The target was an archaeal polyketide cyclase: MKSVTESCVVPKPYDVVFGFLSNFDNMPKWSTKFVQSIKTENGHTKAVTPFGEMFVRIDSDRKTGVIDIFAGPAKSEMSPAYMRIISFSNNSCGVTFTFFQWPHTTDQMWEMFCDWIKIEVGNIKKLFS

The starting antibody Fv, with heavy (HC) and light (LC) chains each numbered sequentially, was: VH: QVELVQSGAEVKKPGESLKISCKGSGYIFTRYSSGWVRQAPGKGLEWMGIIHNSNGNIRYSPSFQGQVTISADKSISTAYLQWSSLKASDTAMYYCATIPMFGFYFEYWGQGTLVTVSS VL: DIALTQPASVSGSPGQSITISCTGTSSDGKKIKFVSWYQQHPGKAPKLMIYDVNRRGSGVSNRFSGSKSGNTASLTISGLQAEDEADYYCSSADLQEMSTVFGGGTKLTVL

Modelled complex:
Amino acid sequence: MKSVTESCVVPKPYDVVFGFLSNFDNMPKWSTKFVQSIKTENGHTKAVTPFGEMFVRIDSDRKTGVIDIFAGPAKSEMSPAYMRIISFSNNSCGVTFTFFQWPHTTDQMWEMFCDWIKIEVGNIKKLFS
Amino acid sequence: QVELVQSGAEVKKPGESLKISCKGSGYIFTRYSSGWVRQAPGKGLEWMGIIHNSNGNIRYSPSFQGQVTISADKSISTAYLQWSSLKASDTAMYYCATIPMFGFYFEYWGQGTLVTVSS
Amino acid sequence: DIALTQPASVSGSPGQSITISCTGTSSDGKKIKFVSWYQQHPGKAPKLMIYDVNRRGSGVSNRFSGSKSGNTASLTISGLQAEDEADYYCSSADLQEMSTVFGGGTKLTVL
């Protein structure tokens, strides 16, 4: 099973960075390769993606810096992406974003996802620069 | 079993309208895209367009943009291809096919609908 | 946009191996990525043989294999049989554009 982690350091306070990245409404501003827009239908949050509509769920914990992002075609069929925000003492923080090649992800698709998360972490660095 | 059943063969005159259908079964329609492919007599396969069954987003081939309308009705798992005014050059076999959400290929194909347009 | 070029025809004798090429060209240097291969017998719908360059479709014999080198994909048929006589099409897909393109097709004759 292959894995990829992209990371950056941004010169912004932890609470600002965590608050931004843990909010669904901000995903199109940084997750530009995957999320085209966010919409709510019947109380459910969905993302419009190149793969069609996806259910999206963010499980976050401000105490630990955890932001676990789940997306999939059904609530019972979601794939996780793992983000961590690390507070530094000088009003800066680290951002990591980790993805795994699940058994049904082909090598061609995996290469594309690796390119995407590199761009998306780059977007995060730019937004907070 | 995944199955795509297309509407029957059509014999039409130039200028007439036509809407042909492709009904899917054995899969969750909204997890797939539907594609339309044309094959003129004695010719190769030509991609016409793709619709995301989940949200209705459509991409037409440049050669077919403005020439046909692609649509889907997810309540009955059916994709459609439609002409407002047929031409003799529209005489061809038309196939529908599934494209899986996380794939980049035409996985299952309908049997085809022969459209004949003659004066 | 990418255009795909295939040879018009190839031939082989029963038991031999043959290879059908599919080469992408574009004005902006785009490369093929998500390549599939389809078999079509006369009067029949196409059938998926290979997807994602080298993965066999459901129920497809291991005599069929796919590969890619640079901007050329290849379909190889080993142990050629009479039933392999058909037209073969490659395709290349671009997920971001929701687009795909077919090659012109290759007629395989089994001698």
């Amino acid at each position: 099973m292959k894995s990829v982690t992209e990371s950056c350091v941004v010169p912004k306070p932890y609470d600002v960075v965590f608050g931004f990245l843990s909010n669904f409404d901000n995903m199109p501003k940084w997750s530009t390769k995957f999320v085209q827009s966010i919409k709510t239908e019947n109380g459910h949050t969905k993302a419009v993606t190149p793969f069609g509509e996806m259910f999206v769920r963010i499980d976050s914990d401000r105490k630990t810096g955890v932001i676990d992002i789940f997306a999939g075609p059904a609530k019972s069929e979601m794939s996780p992406a793992y983000m961590r925000i690390i507070s530094f003492s000088n009003n800066s923080c680290g951002v990591t974003f980790t993805f795994f090649q699940w058994p049904h992800t082909t090598d061609q698709m995996w290469e594309m996802f690796c390119d995407w998360i590199k761009i998306e972490v780059g977007n995060i660095k730019k937004l907070f620069s | 079993q995944v199955e795509l059943v297309q509407s029957g063969a059509e014999v039409k005159k130039p200028g007439e309208s036509l809407k042909i259908s492709c009904k899917g079964s054995g899969y969750i329609f909204t997890r797939y895209s539907s594609g339309w492919v044309r094959q003129a007599p004695g010719k190769g396969l030509e991609w016409m367009g793709i619709i995301h069954n989940s949200n209705g987003n459509i991409r037409y081939s440049p050669s077919f943009q403005g020439q046909v309308t692609i649509s889907a009705d997810k309540s009955i798992s059916t994709a459609y291809l439609q002409w407002s005014s047929l031409k003799a050059s529209d005489t061809a076999m038309y196939y529908c096919a599934t494209i899986p959400m996380f794939g980049f290929y035409f996985e299952y194909w309908g049997q085809g609908t022969l459209v004949t347009v003659s004066s | 946009d990418i255009a795909l070029t295939q040879p018009a025809s190839v031939s082989g004798s029963p038991g031999q191996s043959i290879t059908i090429s599919c080469t992408g060209t574009s004005s902006d240097g785009k490369k093929i990525k998500f390549v599939s291969w389809y078999q079509q017998h006369p009067g029949k719908a196409p059938k998926l043989m290979i997807y994602d360059v080298n993965r066999r479709g459901s129920g497809v014999s291991n005599r069929f294999s796919g590969s890619k080198s640079g901007n050329t994909a290849s379909l190889t048929i080993s142990g050629l049989q009479a039933e392999d006589e058909a037209d073969y099409y490659c395709s290349s897909a671009d997920l971001q554009e929701m687009s795909t393109v077919f090659g012109g097709g290759t007629k395989l004759t089994v001698l």

All structures and binding outcomes here were computed predictions, not laboratory measurements.

## Candidate 1: LC Phe34 to Tyr

Predicted binding by the LC Phe34 to Tyr variant trailed that of the starting design, the first incumbent. This CDR-L1 phenylalanine had rested against Gln108, Met109 and Met112 on a target helix, whereas the variant could not be placed with confidence. The added hydroxyl may have suited that methionine-rich surface poorly.

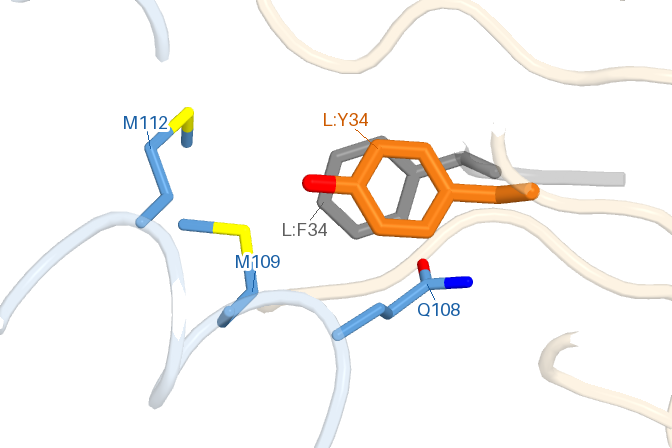
LC Phe34 to Tyr, with the old side chain in gray, the new one in orange, and target Gln108, Met109 and Met112 in blue. Only one of the repeated predictions is pictured each time, with dashes for its possible hydrogen bonds; the description keeps to bonds found in a majority of the models.

## Candidate 2: LC Asp52 to Thr

With LC Asp52 to Thr, affinity was expected to decrease. The CDR-L2 aspartate had packed against target Thr106 and hydrogen-bonded to it; threonine gave no reliable model of the complex. Threonine can also form hydrogen bonds, but perhaps lacked the necessary reach or charge. Asp52 stayed.

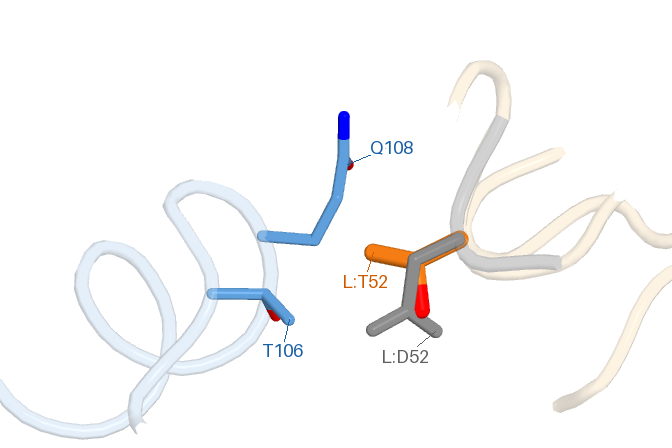
LC Asp52 to Thr, overlaid on the incumbent's pose, with target Thr106 and Gln108.

## Candidate 3: HC Phe102 to Arg

Modelled binding deteriorated after HC Phe102 to Arg. The CDR-H3 ring had lain against target Phe51 and Met54, and with arginine the binding mode became uncertain. Burying a charge against two nonpolar side chains was probably costly, and the substitution was dropped.

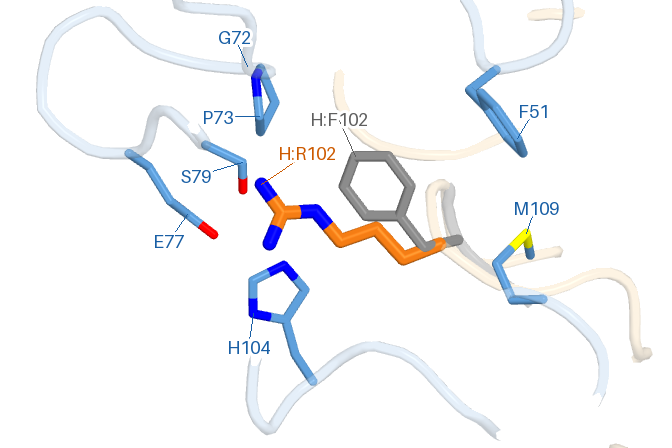
HC Phe102 to Arg, with target residues including Phe51, Pro73, Glu77 and Met109.

## Candidate 4: LC Phe34 to Met

The LC Phe34 to Met variant fell behind the incumbent in predicted binding. No dependable arrangement replaced the ring's packing on target Gln108, Met109 and Met112. Methionine is nonpolar but flexible, so this result and the tyrosine together suggested a preference for a rigid ring without a polar tip. Phe34 was retained.

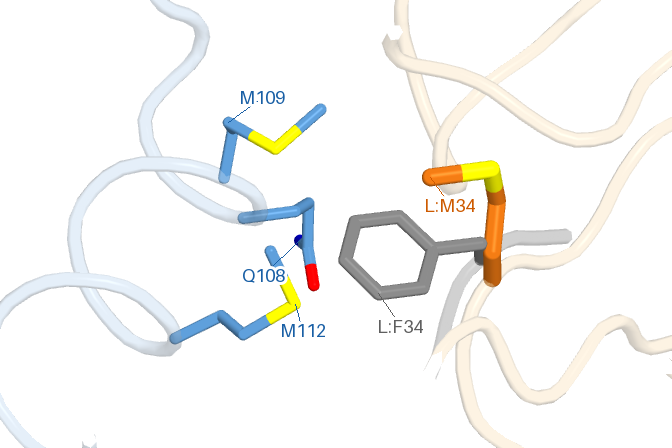
LC Phe34 to Met, superposed on the incumbent's pose, with target Gln108, Met109 and Met112.

## Candidate 5: HC Met101 to Phe

With HC Met101 to Phe, affinity was predicted to fall. This CDR-H3 methionine had fitted against target Phe51, Met54 and Pro73, and the variant had no convincing pose. A flexible chain may have conformed to that surface better than a bulky ring could. The starting design remained the incumbent.

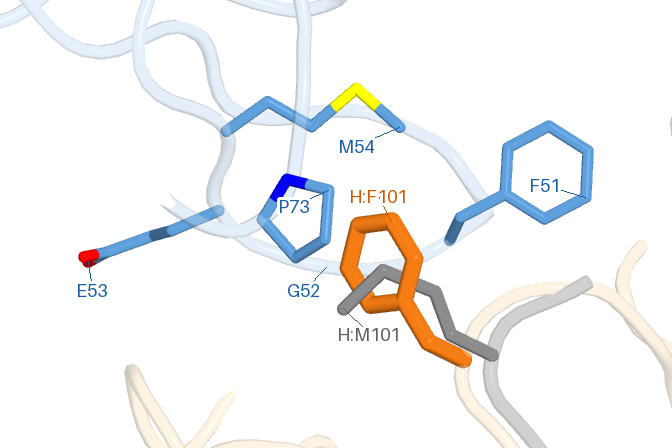
HC Met101 to Phe, with target residues including Phe51, Met54 and Pro73.

## Candidate 6: LC Arg55 to Tyr

Computed binding improved greatly after LC Arg55 to Tyr. The CDR-L2 arginine had made no persistent contact, whereas tyrosine packed against target Thr106 and hydrogen-bonded to the backbone of target Asp107, at the start of the helix. Elsewhere, LC Leu95 exchanged packing on target Trp116 for Met109. Tyrosine plausibly turned an idle position into an anchor by supplying both a flat surface and a polar group. This variant became the incumbent.

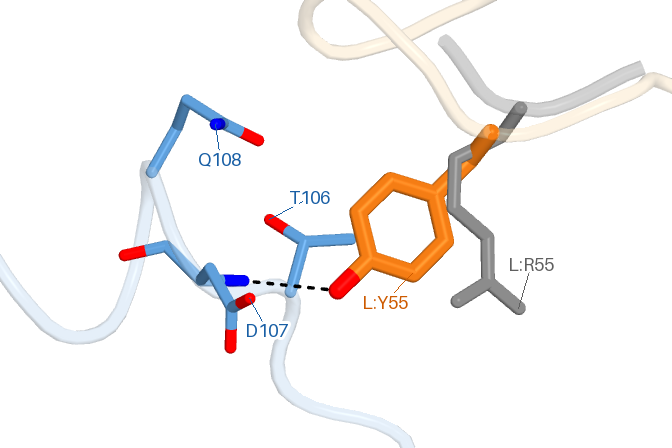
LC Arg55 to Tyr, with target Thr106, Asp107 and Gln108.

## Candidate 7: LC Gln96 to Leu

Predicted binding by the LC Gln96 to Leu variant trailed far behind that of the new incumbent. There, the CDR-L3 glutamine had only grazed target Lys33, Pro50 and Trp116; leucine brushed Lys33 alone. HC Phe102 gained packing on target Pro73, and HC Phe104 on target Phe51 and Met109, while LC Leu95 lost Met109.

These shifts did not readily explain so large a loss. Glutamine had hydrogen-bonded to target Lys33 in the starting design, so its polarity may have mattered. It was kept.

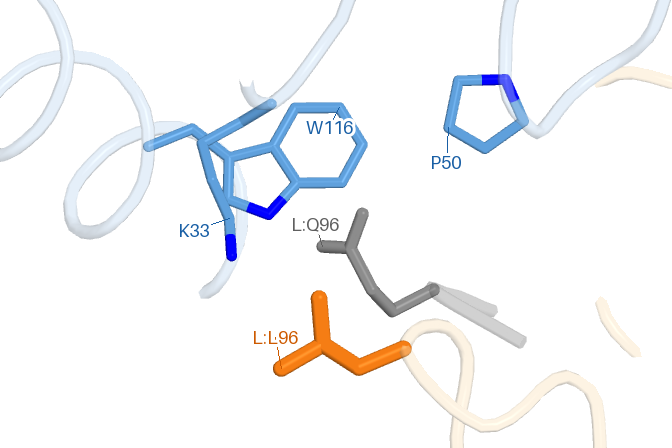
LC Gln96 to Leu, with target Lys33, Pro50 and Trp116.

## Candidate 8: LC Asp52 to Tyr

With LC Asp52 to Tyr, affinity was expected to drop sharply. Aspartate had provided a hydrogen bond and packing at target Thr106, and the variant's placement was unreliable. The ring may have been too large for a site that accommodated a small carboxylate. The incumbent stood.

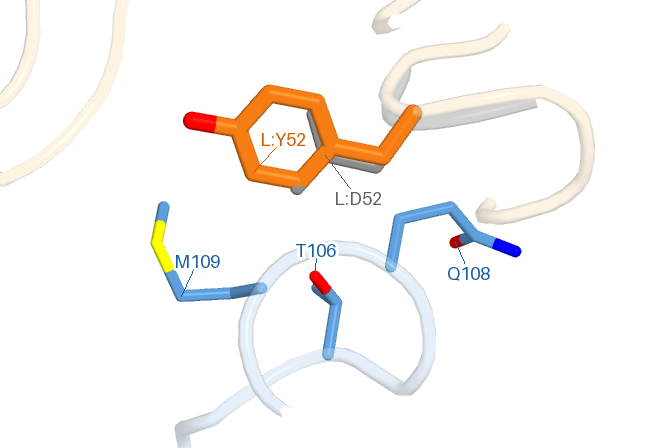
LC Asp52 to Tyr, overlaid on the incumbent's pose, with target Thr106, Gln108 and Met109.

## Candidate 9: LC Tyr55 to Phe

Modelled binding deteriorated greatly after LC Tyr55 to Phe. Tyrosine had engaged target Thr106 and the Asp107 backbone, and removing just its hydroxyl left no well-defined complex. The hydrogen bond therefore seemed central to its benefit, with the ring alone insufficient. Tyr55 stayed.

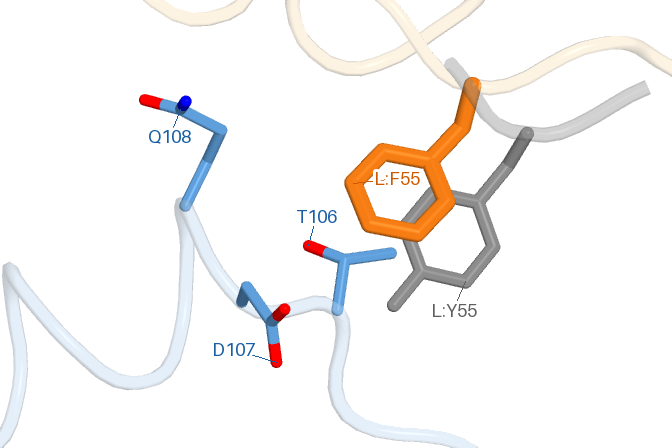
LC Tyr55 to Phe, with target Thr106, Asp107 and Gln108.

## Candidate 10: HC Gly103 to Leu

The HC Gly103 to Leu variant fell far short of the incumbent in predicted binding. The CDR-H3 glycine had lightly touched target Phe51 and Met109, and leucine only skimmed Met109, so the contacts explained little. The loop may have needed glycine's small size or backbone freedom. Gly103 was retained.

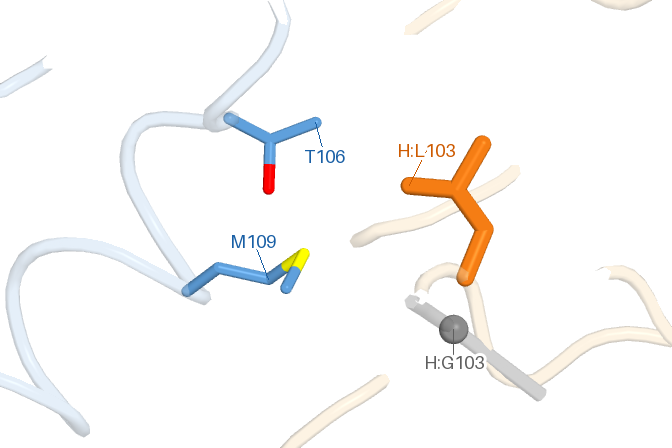
HC Gly103 to Leu, with target Thr106 and Met109.

## Candidate 11: LC Asp52 to Thr alongside Tyr55

With LC Asp52 to Thr, now in the presence of LC Tyr55, affinity was predicted to decrease steeply. Replacing the aspartate that bonded to target Thr106 again left the pose uncertain. Tyr55 apparently could not compensate, despite touching the same threonine, and the incumbent was unchanged.

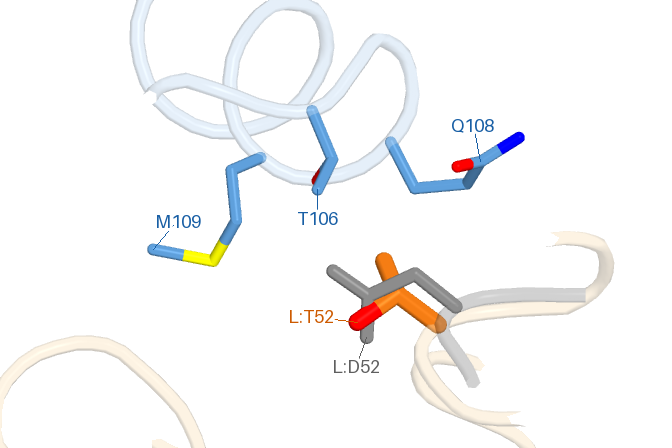
LC Asp52 to Thr, with target Thr106, Gln108 and Met109.

## Candidate 12: LC Asp52 to Phe

Computed binding was far weaker after LC Asp52 to Phe. This side chain could not reproduce the hydrogen bond to target Thr106, and no trustworthy pose emerged. Taken with threonine and tyrosine, it pointed to a need for a compact, charged hydrogen-bond acceptor. Asp52 stayed.

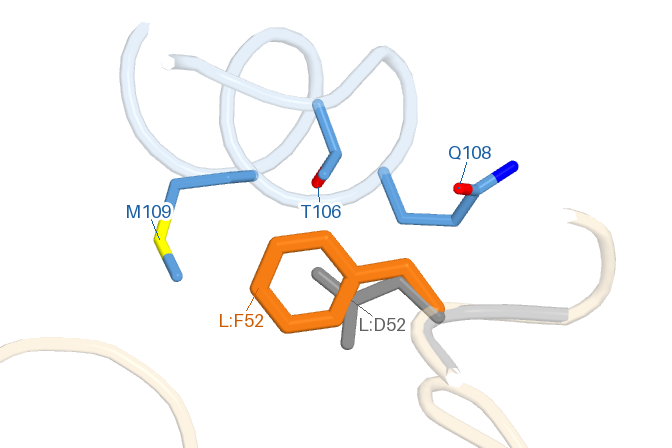
LC Asp52 to Phe, superposed on the incumbent's pose, with target Thr106, Gln108 and Met109.

## Candidate 13: HC Phe102 to Met and LC Leu95 to Val

Predicted binding by the variant combining HC Phe102 to Met and LC Leu95 to Val surpassed that of the incumbent. Methionine preserved the packing on target Phe51 and Met54. In CDR-L3, leucine had contacted target Met109 and Met112, whereas valine lay against Phe51, Met112 and Trp116. HC Phe104 also gained packing on target Phe51 and Met109, while HC Asn55 lost it on target Glu53.

The flexible methionine and shorter valine may have let both loops settle around target Phe51, but neither was tried alone, so neither could be given the credit. Both were carried forward.

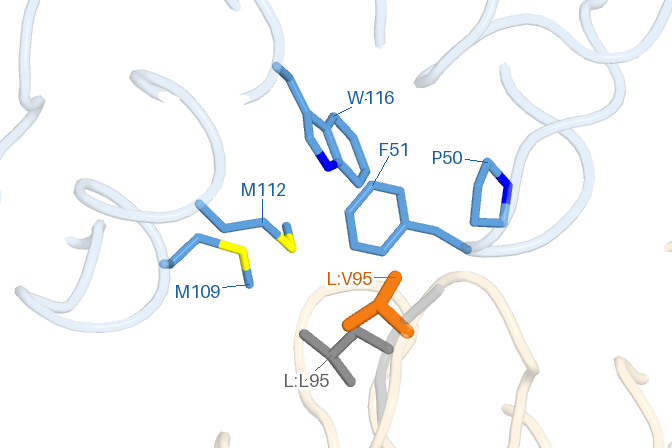
LC Leu95 to Val, with target Pro50, Phe51, Met109, Met112 and Trp116.

## Candidate 14: HC Phe104 to Thr

With HC Phe104 to Thr, affinity was expected to increase. The CDR-H3 ring had pressed against target Phe51 and Met109, yet threonine scarcely reached Met109. Packing on target Glu53 meanwhile passed from HC Ser54 to HC Asn55. The contacts did not account for the gain, although a smaller residue may have eased crowding among the loops. This variant became the incumbent.

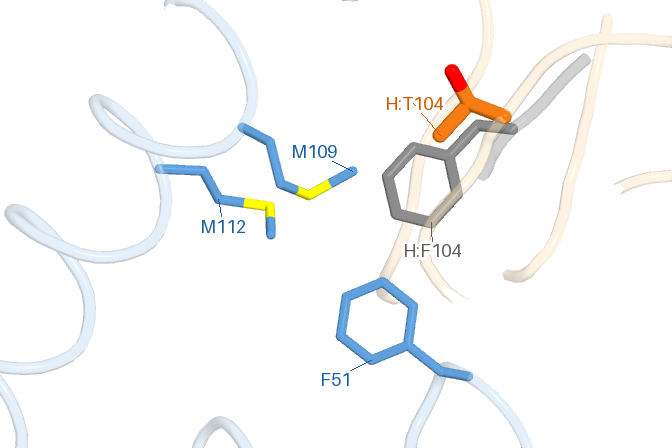
HC Phe104 to Thr, with target Phe51, Met109 and Met112.

## Candidate 15: LC Lys33 to Val

Modelled binding remained comparable after LC Lys33 to Val. The CDR-L1 lysine had formed a salt bridge with target Asp115, while valine made only glancing contact with target Gln108. The bridge probably contributed little overall, as is common for ion pairs that compete with water. The incumbent kept its lysine.

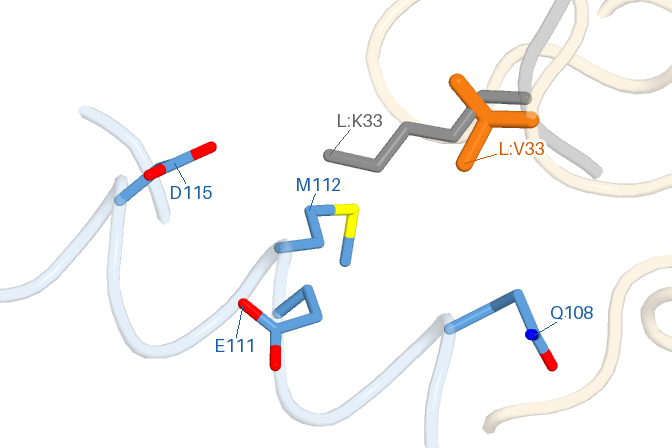
LC Lys33 to Val, with target Gln108, Glu111, Met112 and Asp115.

## Candidate 16: LC Val95 to Phe

Predicted binding by the LC Val95 to Phe variant trailed that of the incumbent. Both residues packed against target Phe51 and Met112, but the ring contacted Met109 in place of Trp116, much as leucine had. A compact side chain seemed to fit better beside the tryptophan, and Val95 stayed.

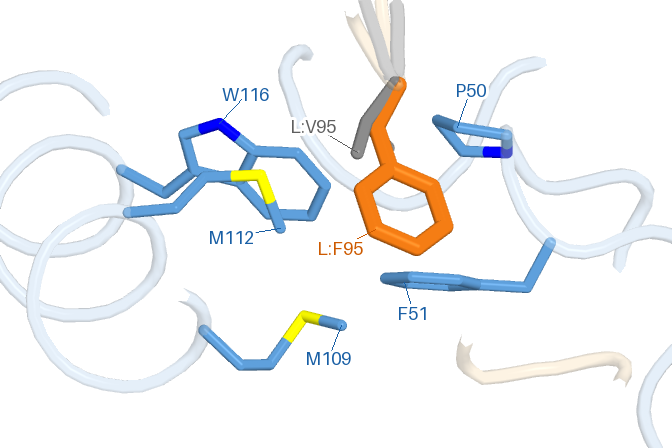
LC Val95 to Phe, with target Pro50, Phe51, Met109, Met112 and Trp116.

## The final design and what the predictions favored

Candidate 14 was the best overall, carrying HC Phe102 to Met, HC Phe104 to Thr, LC Arg55 to Tyr and LC Leu95 to Val. Its interface was modelled with confidence, and its predicted binding far exceeded that of the start.

Its sequence was: VH: QVELVQSGAEVKKPGESLKISCKGSGYIFTRYSSGWVRQAPGKGLEWMGIIHNSNGNIRYSPSFQGQVTISADKSISTAYLQWSSLKASDTAMYYCATIPMMGTYFEYWGQGTLVTVSS VL: DIALTQPASVSGSPGQSITISCTGTSSDGKKIKFVSWYQQHPGKAPKLMIYDVNYRGSGVSNRFSGSKSGNTASLTISGLQAEDEADYYCSSADVQEMSTVFGGGTKLTVL

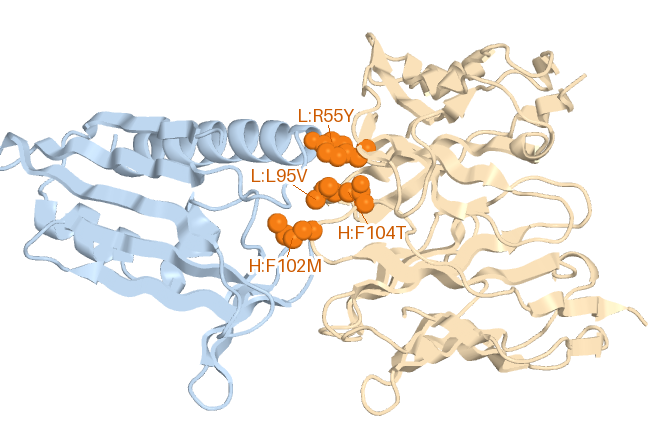
The final complex, with the target in pale blue, the binder in pale orange, and side chains differing from the start as orange spheres.

The predictions favored specific polar groups near target Thr106 and Asp107: a carboxylate at LC position 52 and a tyrosine, with its hydroxyl, at LC position 55. Along the adjoining helix they favored nonpolar packing, from a plain phenyl ring at LC position 34 and a compact valine at LC position 95. Around target Phe51 and Met54, the preferred design used flexible methionines at HC positions 101 and 102, although the latter was assessed only together with LC Val95.

Glycine at HC position 103, threonine at HC position 104 and glutamine at LC position 96 mattered more than their contacts suggested, whereas the salt bridge from LC Lys33 appeared dispensable. HC Arg31 paired with target Glu77, and HC His52 and Ser54 hydrogen-bonded to the target backbone around Phe51, but these positions were never varied.

The predictions argued against a positive charge at HC position 102, against removing the polar groups at LC positions 52, 55 and 96, and against added bulk at HC positions 101, 103 and 104 or LC position 95.